Target, a bacterial four-helix bundle protein: MESTKIFRFQKLDIYQLAKKTVKTTYQLTKKFPQEEKFALIPQMTRSAISVPSNIAEGVSRTSRKEQIHFMNIAYASLMELICQLEISNDLEYIDDKELTTSILNARNLSVKMNNFMSCLTKEKNATTKTTK

Starting binder, a nanobody numbered sequentially along its chain: EVQLVESGGGLVQPGGSLRLSCAASGSISSINAMAWYRQAPGKGRELVAGINRLGFAGYADSVKGRFTISRDNAKNTLYLQMNSLRPEDTAVYYCAFARRRRETGNFRYYWGQGTLVTVSS

The two are predicted to dock like this:
């Protein structure tokens, strides 16, 4: 069976982990009270979806400056989601175990994203002109 | 047992304002989420606005910018300020409180009796 992972971003570990973060966020928000339908629920799912979306857009850009820019947007969206997870725990929508698991998974993703951005910066700084 | 009593409904002209109140018989400080719902004749009940224990509020698109939900823990009261009212806002308005049951983690919902709002010339 032929793989549907044709584009480079589909094969990236950070992209796959970001999609898992989206799935986990949706699973958590299903348990929230309906009163959050127009408030915390869509804010959290939007923040979660923004992470893999900006990773995919960033790695598809040809300019290293733009690649780093979109990776920073993805990173900021992950930080926003962490904030919203803590708020969800403060409101008792998720328990301490669910929060801890989510934070540890987010930390793992954040470290890999930082490493990825560091590699982009080294490639930018190490770009050398070849003599013909 | 928590009892909820809505008030403030009535007849108002288009463009007018009303303030709905929902008084609770007990403390609302432990309530995880509170909301106003409405039900127009022949329609299902729909969520209008919700607010959580931290004061974080959300609104249906049809009322955003016109309605404001708020809570006053000292008075054990939930409010809905309705401005720029339209005929399509005509409905029975219900308050609802959701409390998490520690034993199960499920939410238990408490409903008021409703208060009628009619927007007509």
């Amino acid at each position: 069976m032929e793989s549907t992972k044709i584009f480079r971003f589909q094969k990236l570990d950070i992209y796959q982990l970001a999609k898992k973060t989206v799935k986990t966020t949706y699973q958590l928000t299903k348990k929230f009270p309906q009163e959050e339908k127009f408030a915390l629920i869509p804010q959290m799912t939007r923040s979660a979806i923004s992470v893999p979306s900006n990773i995919a857009e960033g790695v598809s850009r040809t300019s290293r400056k733009e690649q780093i820019h979109f990776m920073n947007i993805a990173y900021a969206s992950l930080m926003e989601l962490i904030c919203q997870l803590e708020i969800s725990n403060d409101l008792e929508y998720i328990d301490d175990k669910e929060l801890t698991t989510s934070i540890l998974n987010a930390r793992n993703l954040s470290v890999k994203m930082n490493n990825f951005m560091s590699c982009l910066t080294k490639e930018k700084n190490a770009t050398t002109k070849t003599t013909k | 047992e928590v009892q909820l009593v809505e008030s403030g409904g009535g007849l108002v002209q288009p463009g007018g304002s009303l303030r709905l109140s929902c008084a609770a018989s007990g403390s609302i400080s432990s309530i995880n989420a509170m909301a106003w719902y409405r039900q127009a004749p022949g329609k299902g009940r729909e969520l209008v606005a919700g607010i959580n224990r931290l004061g974080f509020a959300g609104y249906a698109d049809s009322v955003k910018g016109r309605f404001t939900i708020s809570r006053d823990n000292a008075k054990n009261t939930l409010y809905l300020q309705m401005n720029s009212l339209r005929p399509e806002d005509t409905a029975v308005y219900y308050c609802a409180f959701a409390r998490r049951r520690r034993e199960t983690g499920n939410f238990r919902y408490y409903w008021g009796q409703g208060t009628l709002v009619t927007v007509s010339s």

All structures and binding changes here are computed predictions, not measurements.

## Variant 1

The binder's Ala33 (CDR1) rests against target Pro33 and Glu35, while its Asn52 (CDR2) hydrogen-bonds to target Glu36 and contacts Leu91. Is A33K with N52R affinity-enhancing, affinity-reducing or affinity-neutral?

Prediction: Strongly affinity-reducing. No reliable binding pose emerges. Despite the nearby glutamates, one or both long, positive side chains may not fit.

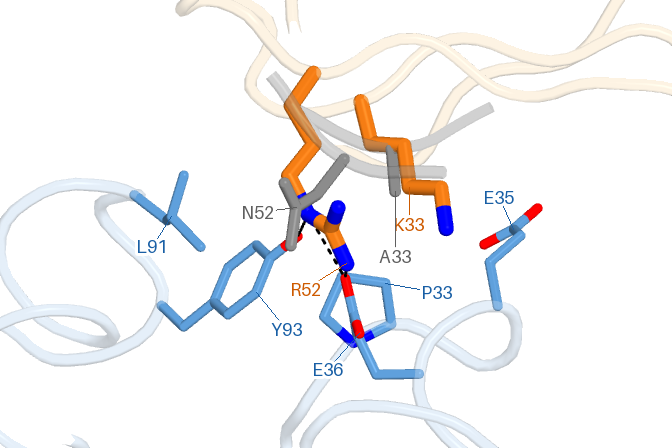
A33K and N52R near target Pro33, Glu35, Glu36 and Leu91, with old side chains gray, new ones orange and target residues blue. Each close-up shows one of several predicted models, with close polar atoms joined by dashes; some don't hold up in repeat predictions, and the text doesn't count them.

## Variant 2

Beside binder Ala33, Met34 only grazes target Glu35. Would A33V with M34K compromise the binder's hold?

Prediction: Unlikely; the hold probably tightens, and this becomes the parent sequence. Val33 keeps alanine's contacts and adds target Tyr93, while Lys34 makes no lasting contact. The binder's framework Tyr37 now touches and hydrogen-bonds to target Glu35. A snugger fit may explain the gain, though neither mutation is tested alone.

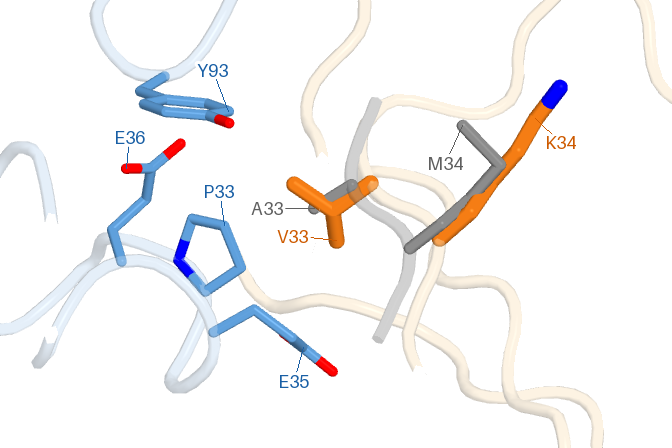
A33V and M34K near target Pro33, Glu35 and Tyr93.

## Variant 3

Binder Phe56 (CDR2) brushes target Ile87, and Phe107 (CDR3) lies against target Phe32, Pro33 and Tyr93. Do F56I and F107Y make the association less stable?

Prediction: No, it becomes more stable, and both mutations join the parent sequence. Ile56 skims target Ala39, and Tyr107 retains only Pro33. These contacts do not explain the improvement.

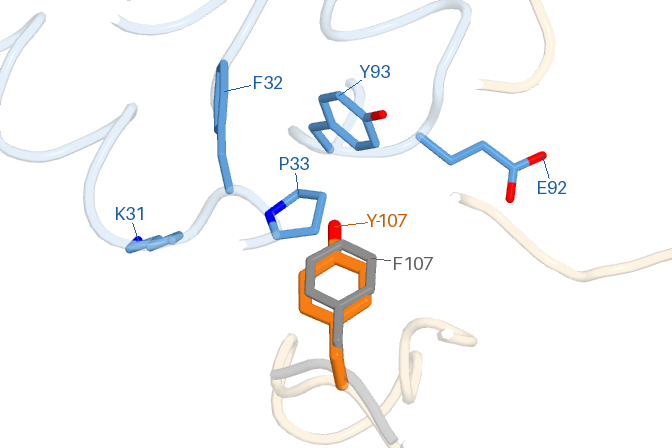
F107Y near target Phe32, Pro33 and Tyr93.

## Variant 4

Binder Ala35 (CDR1) sits against target Glu35, and Tyr59 (CDR2) lightly touches target Phe38. What do A35R and Y59R do to binding?

Prediction: They weaken it greatly, leaving no dependable pose. Arginine could pair with glutamate but may be too big for alanine's space; Y59R could also contribute.

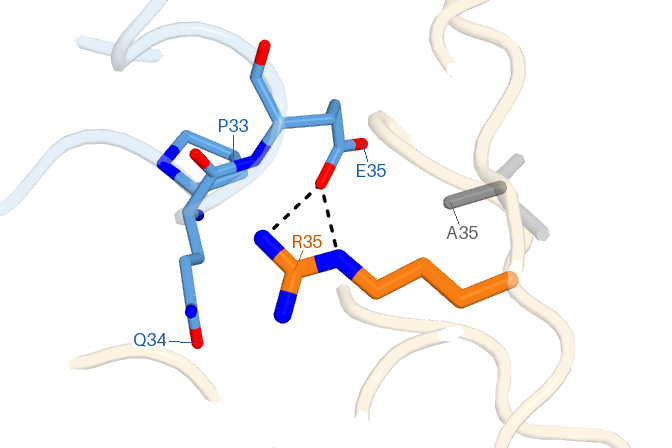
A35R near target Pro33, Gln34 and Glu35.

## Variant 5

A35I and Y59Q alter the same binder positions, facing target Glu35 and Phe38 respectively. Is this variant better, worse or the same as the parent sequence?

Prediction: Much worse. The complex cannot be modelled with confidence. Branched isoleucine may crowd target Glu35, or binder position 59 may need its aromatic ring.

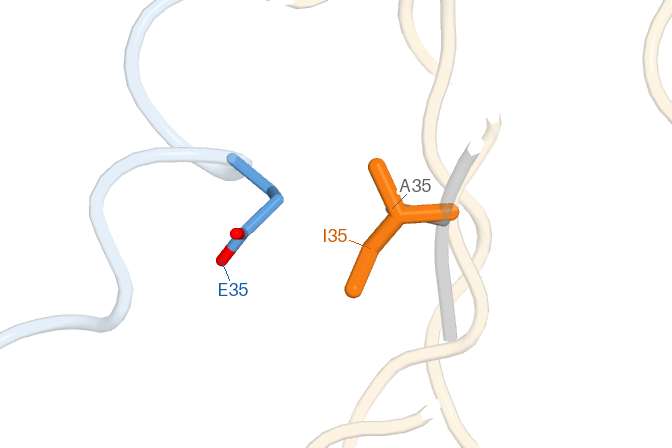
A35I beside target Glu35.

## Variant 6

Binder Gly50 (CDR2) has no consistent target contact, whereas Asn52 bonds to target Glu36. With G50K and N52E, is binding tightened or loosened?

Prediction: Greatly loosened, by the look of it, with no trustworthy pose. Glu52 would bring a negative charge up to target Glu36, and lysine may lack room where glycine stood.

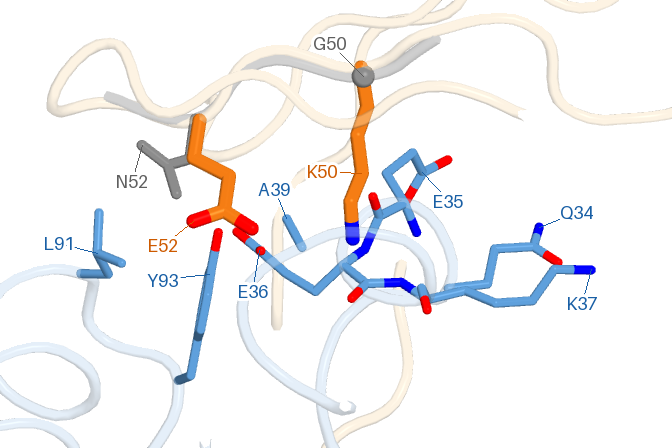
N52E and G50K, overlaid on the parent sequence's pose, near target Glu35, Glu36 and Leu91.

## Variant 7

N52T alone replaces the binder's amide beside target Glu36 and Leu91. Does it enhance affinity, reduce it or leave it unchanged?

Prediction: It reduces affinity sharply, and no convincing pose remains. Threonine is also polar, but its shorter, branched side chain probably cannot reproduce asparagine's hydrogen bond.

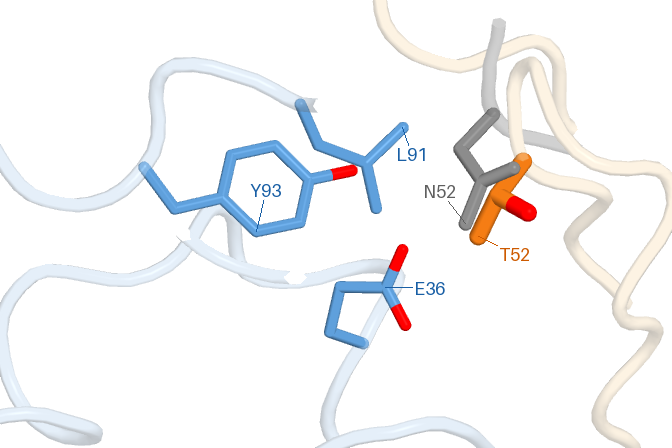
N52T near target Glu36, Leu91 and Tyr93.

## Variant 8

Binder Asn32 (CDR1) hydrogen-bonds to the backbone of target Leu91, and Gly58 (CDR2) just reaches target Phe38 and Ala39. Would N32T with G58D compromise the hold?

Prediction: Yes, likely severely. The binder's placement becomes uncertain. Threonine may miss the backbone bond, or aspartate may sit poorly beside two nonpolar residues.

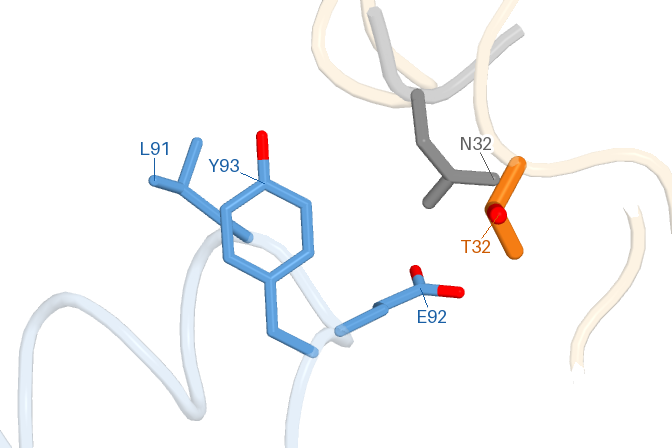
N32T near target Leu91, Glu92 and Tyr93.

## Variant 9

Binder Tyr59 makes only glancing contact with target Phe38. Does Y59F make the association less stable?

Prediction: No, stability is about the same, and the parent sequence keeps tyrosine. Phe59 makes the same light contact, suggesting that the hydroxyl contributes little.

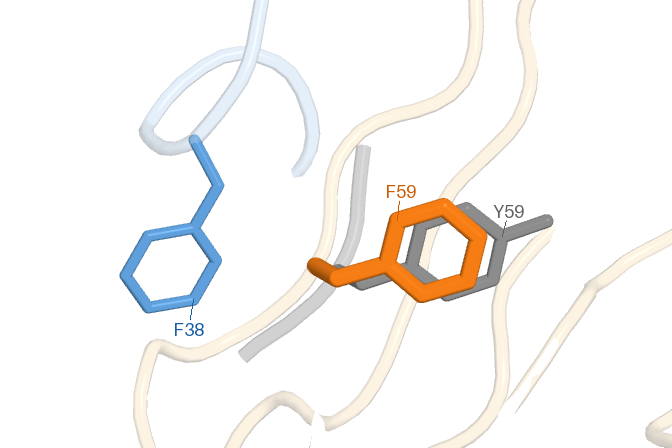
Y59F beside target Phe38.

## Variant 10

Binder Ala35 adjoins target Glu35, and Arg100 (CDR3) hydrogen-bonds to the backbone of target Glu92. What do A35I and R100P do to binding?

Prediction: They weaken it markedly, and no credible pose is found. Proline cannot donate a hydrogen bond and may distort the loop. A35I has now fared badly with two different partners, which suggests crowding without proving it.

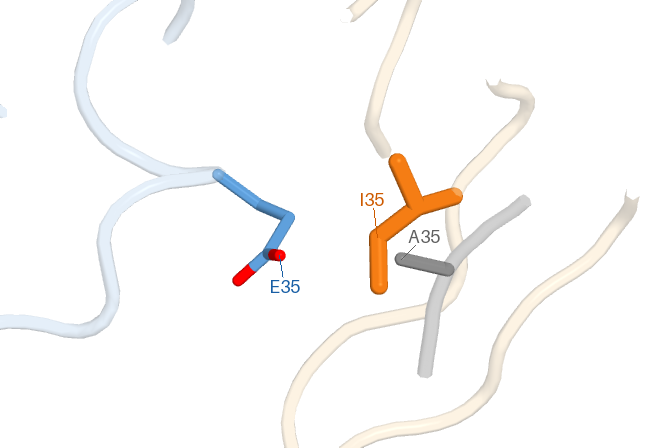
A35I next to target Glu35.

## Variant 11

Binder Tyr107 contacts target Pro33, while Tyr109 (CDR3) leans on target Glu35 and hydrogen-bonds to it. How does Y107F with Y109F compare with the parent sequence for binding?

Prediction: Far worse. Phe107 regains target Phe32 and Tyr93, and binder Arg100 settles against target Glu92. Phe109 still touches Glu35 but cannot hydrogen-bond to it. Losing that polar pairing is a plausible cause, although Y107F also undoes part of an earlier favorable pair.

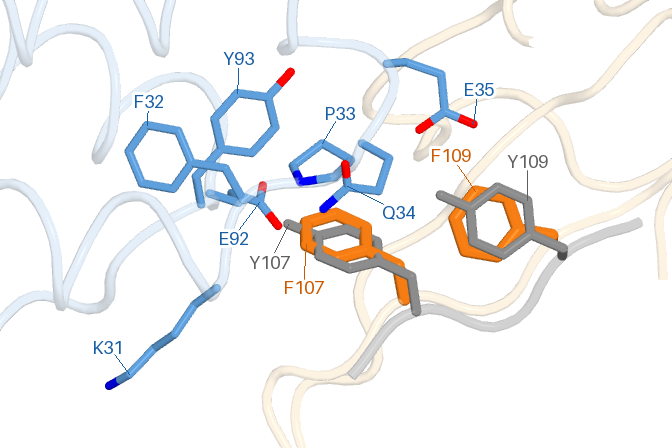
Y107F and Y109F near target Phe32, Pro33, Glu35 and Tyr93.

## Variant 12

Binder Asn52 meets both charged Glu36 and nonpolar Leu91 on the target. With N52I, is binding tightened or loosened?

Prediction: Considerably loosened, it seems, with no well-defined pose. Isoleucine might suit Leu91 but offers Glu36 no hydrogen bond. As with threonine, its branching may also fit poorly.

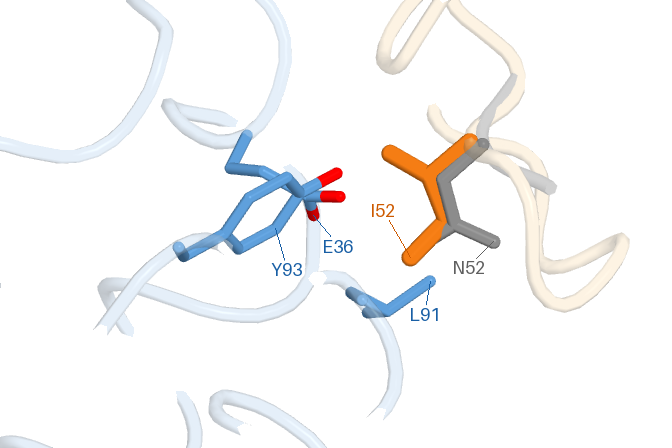
N52I, overlaid on the parent sequence's pose, near target Glu36 and Leu91.

## Variant 13

Binder Tyr59 grazes target Phe38, and Tyr107 rests on target Pro33. Is Y59W with Y107W affinity-enhancing, affinity-reducing or affinity-neutral?

Prediction: Roughly affinity-neutral, so the parent sequence stays. Trp59 still only brushes Phe38. Trp107 covers target Phe32, Pro33 and Tyr93 and hydrogen-bonds to the backbone of Lys31. Both sites apparently accommodate larger rings, but the added contacts bring no net gain.

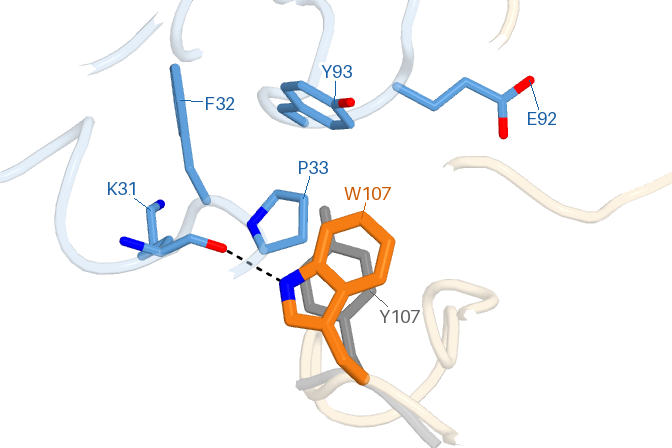
Y107W near target Lys31, Phe32, Pro33 and Tyr93.

## Variant 14

Binder Tyr109 lies against target Glu35 and shares a hydrogen bond with it. Would Y109R compromise the hold?

Prediction: Unlikely; the hold probably tightens, and Y109R enters the parent sequence. Arg109 forms a salt bridge with target Glu35 and contacts Gln34. Opposite charges likely improve on tyrosine's neutral hydrogen bond, consistent with the poor showing of the variant carrying Phe109.

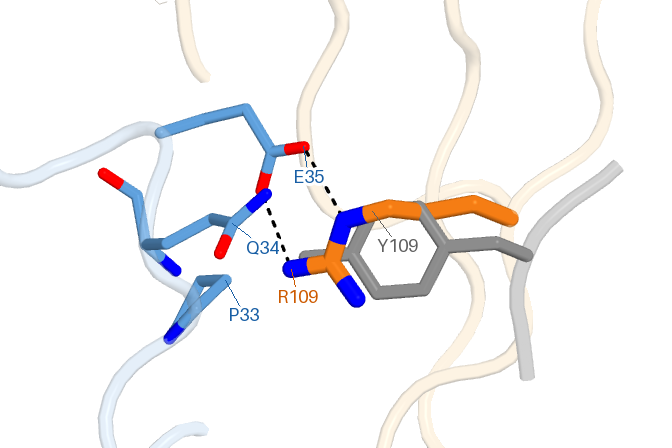
Y109R near target Gln34 and Glu35.

## Variant 15

Binder Asn52 bonds to target Glu36, and both it and Leu54 (CDR2) touch target Leu91. Do N52Y and L54V make the association less stable?

Prediction: Yes, much less stable, with no reliable pose. Tyrosine is probably too bulky to mimic asparagine, and the shorter valine may lose contact with Leu91.

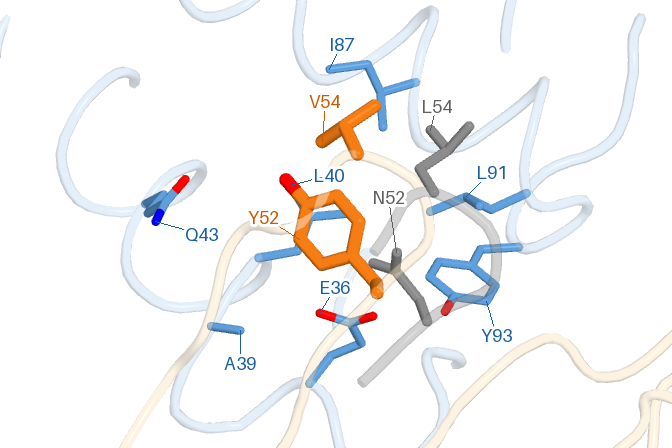
N52Y and L54V near target Glu36, Ile87 and Leu91.

## What the target wants

The best design carries A33V, M34K, F56I, F107Y and Y109R, and is predicted to bind far better than the starting nanobody.

Final sequence: EVQLVESGGGLVQPGGSLRLSCAASGSISSINVKAWYRQAPGKGRELVAGINRLGIAGYADSVKGRFTISRDNAKNTLYLQMNSLRPEDTAVYYCAFARRRRETGNYRRYWGQGTLVTVSS

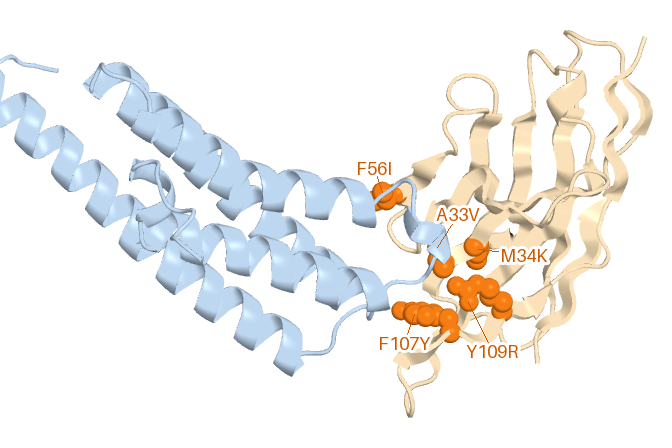
The final complex, with the target pale blue, the binder pale orange and the mutated side chains as orange spheres.

The predictions favor polar partners for the target's glutamates: binder Arg109 and Tyr37 for Glu35, Asn52 for Glu36, and Arg53 for Glu92. Binder Asn32 and Arg53 also hydrogen-bond to the backbone of target Leu91. Nonpolar contacts complete the modelled interface, with binder Val33 and Tyr107 on target Pro33, Leu54 on Leu91, and framework Leu47 and Ala60 on Phe38. Binder positions 59 and 107 appear to accept more than one aromatic side chain.

Above all, the predictions favor keeping binder Asn52, since every variant replacing it fares far worse. On the less direct evidence of paired mutations, they also argue against enlarging binder Ala35 or Gly50, replacing Asn32, or leaving position 109 without a polar group. Positive charge is expected to help at position 109, but a nearby glutamate alone is no reason to add it elsewhere.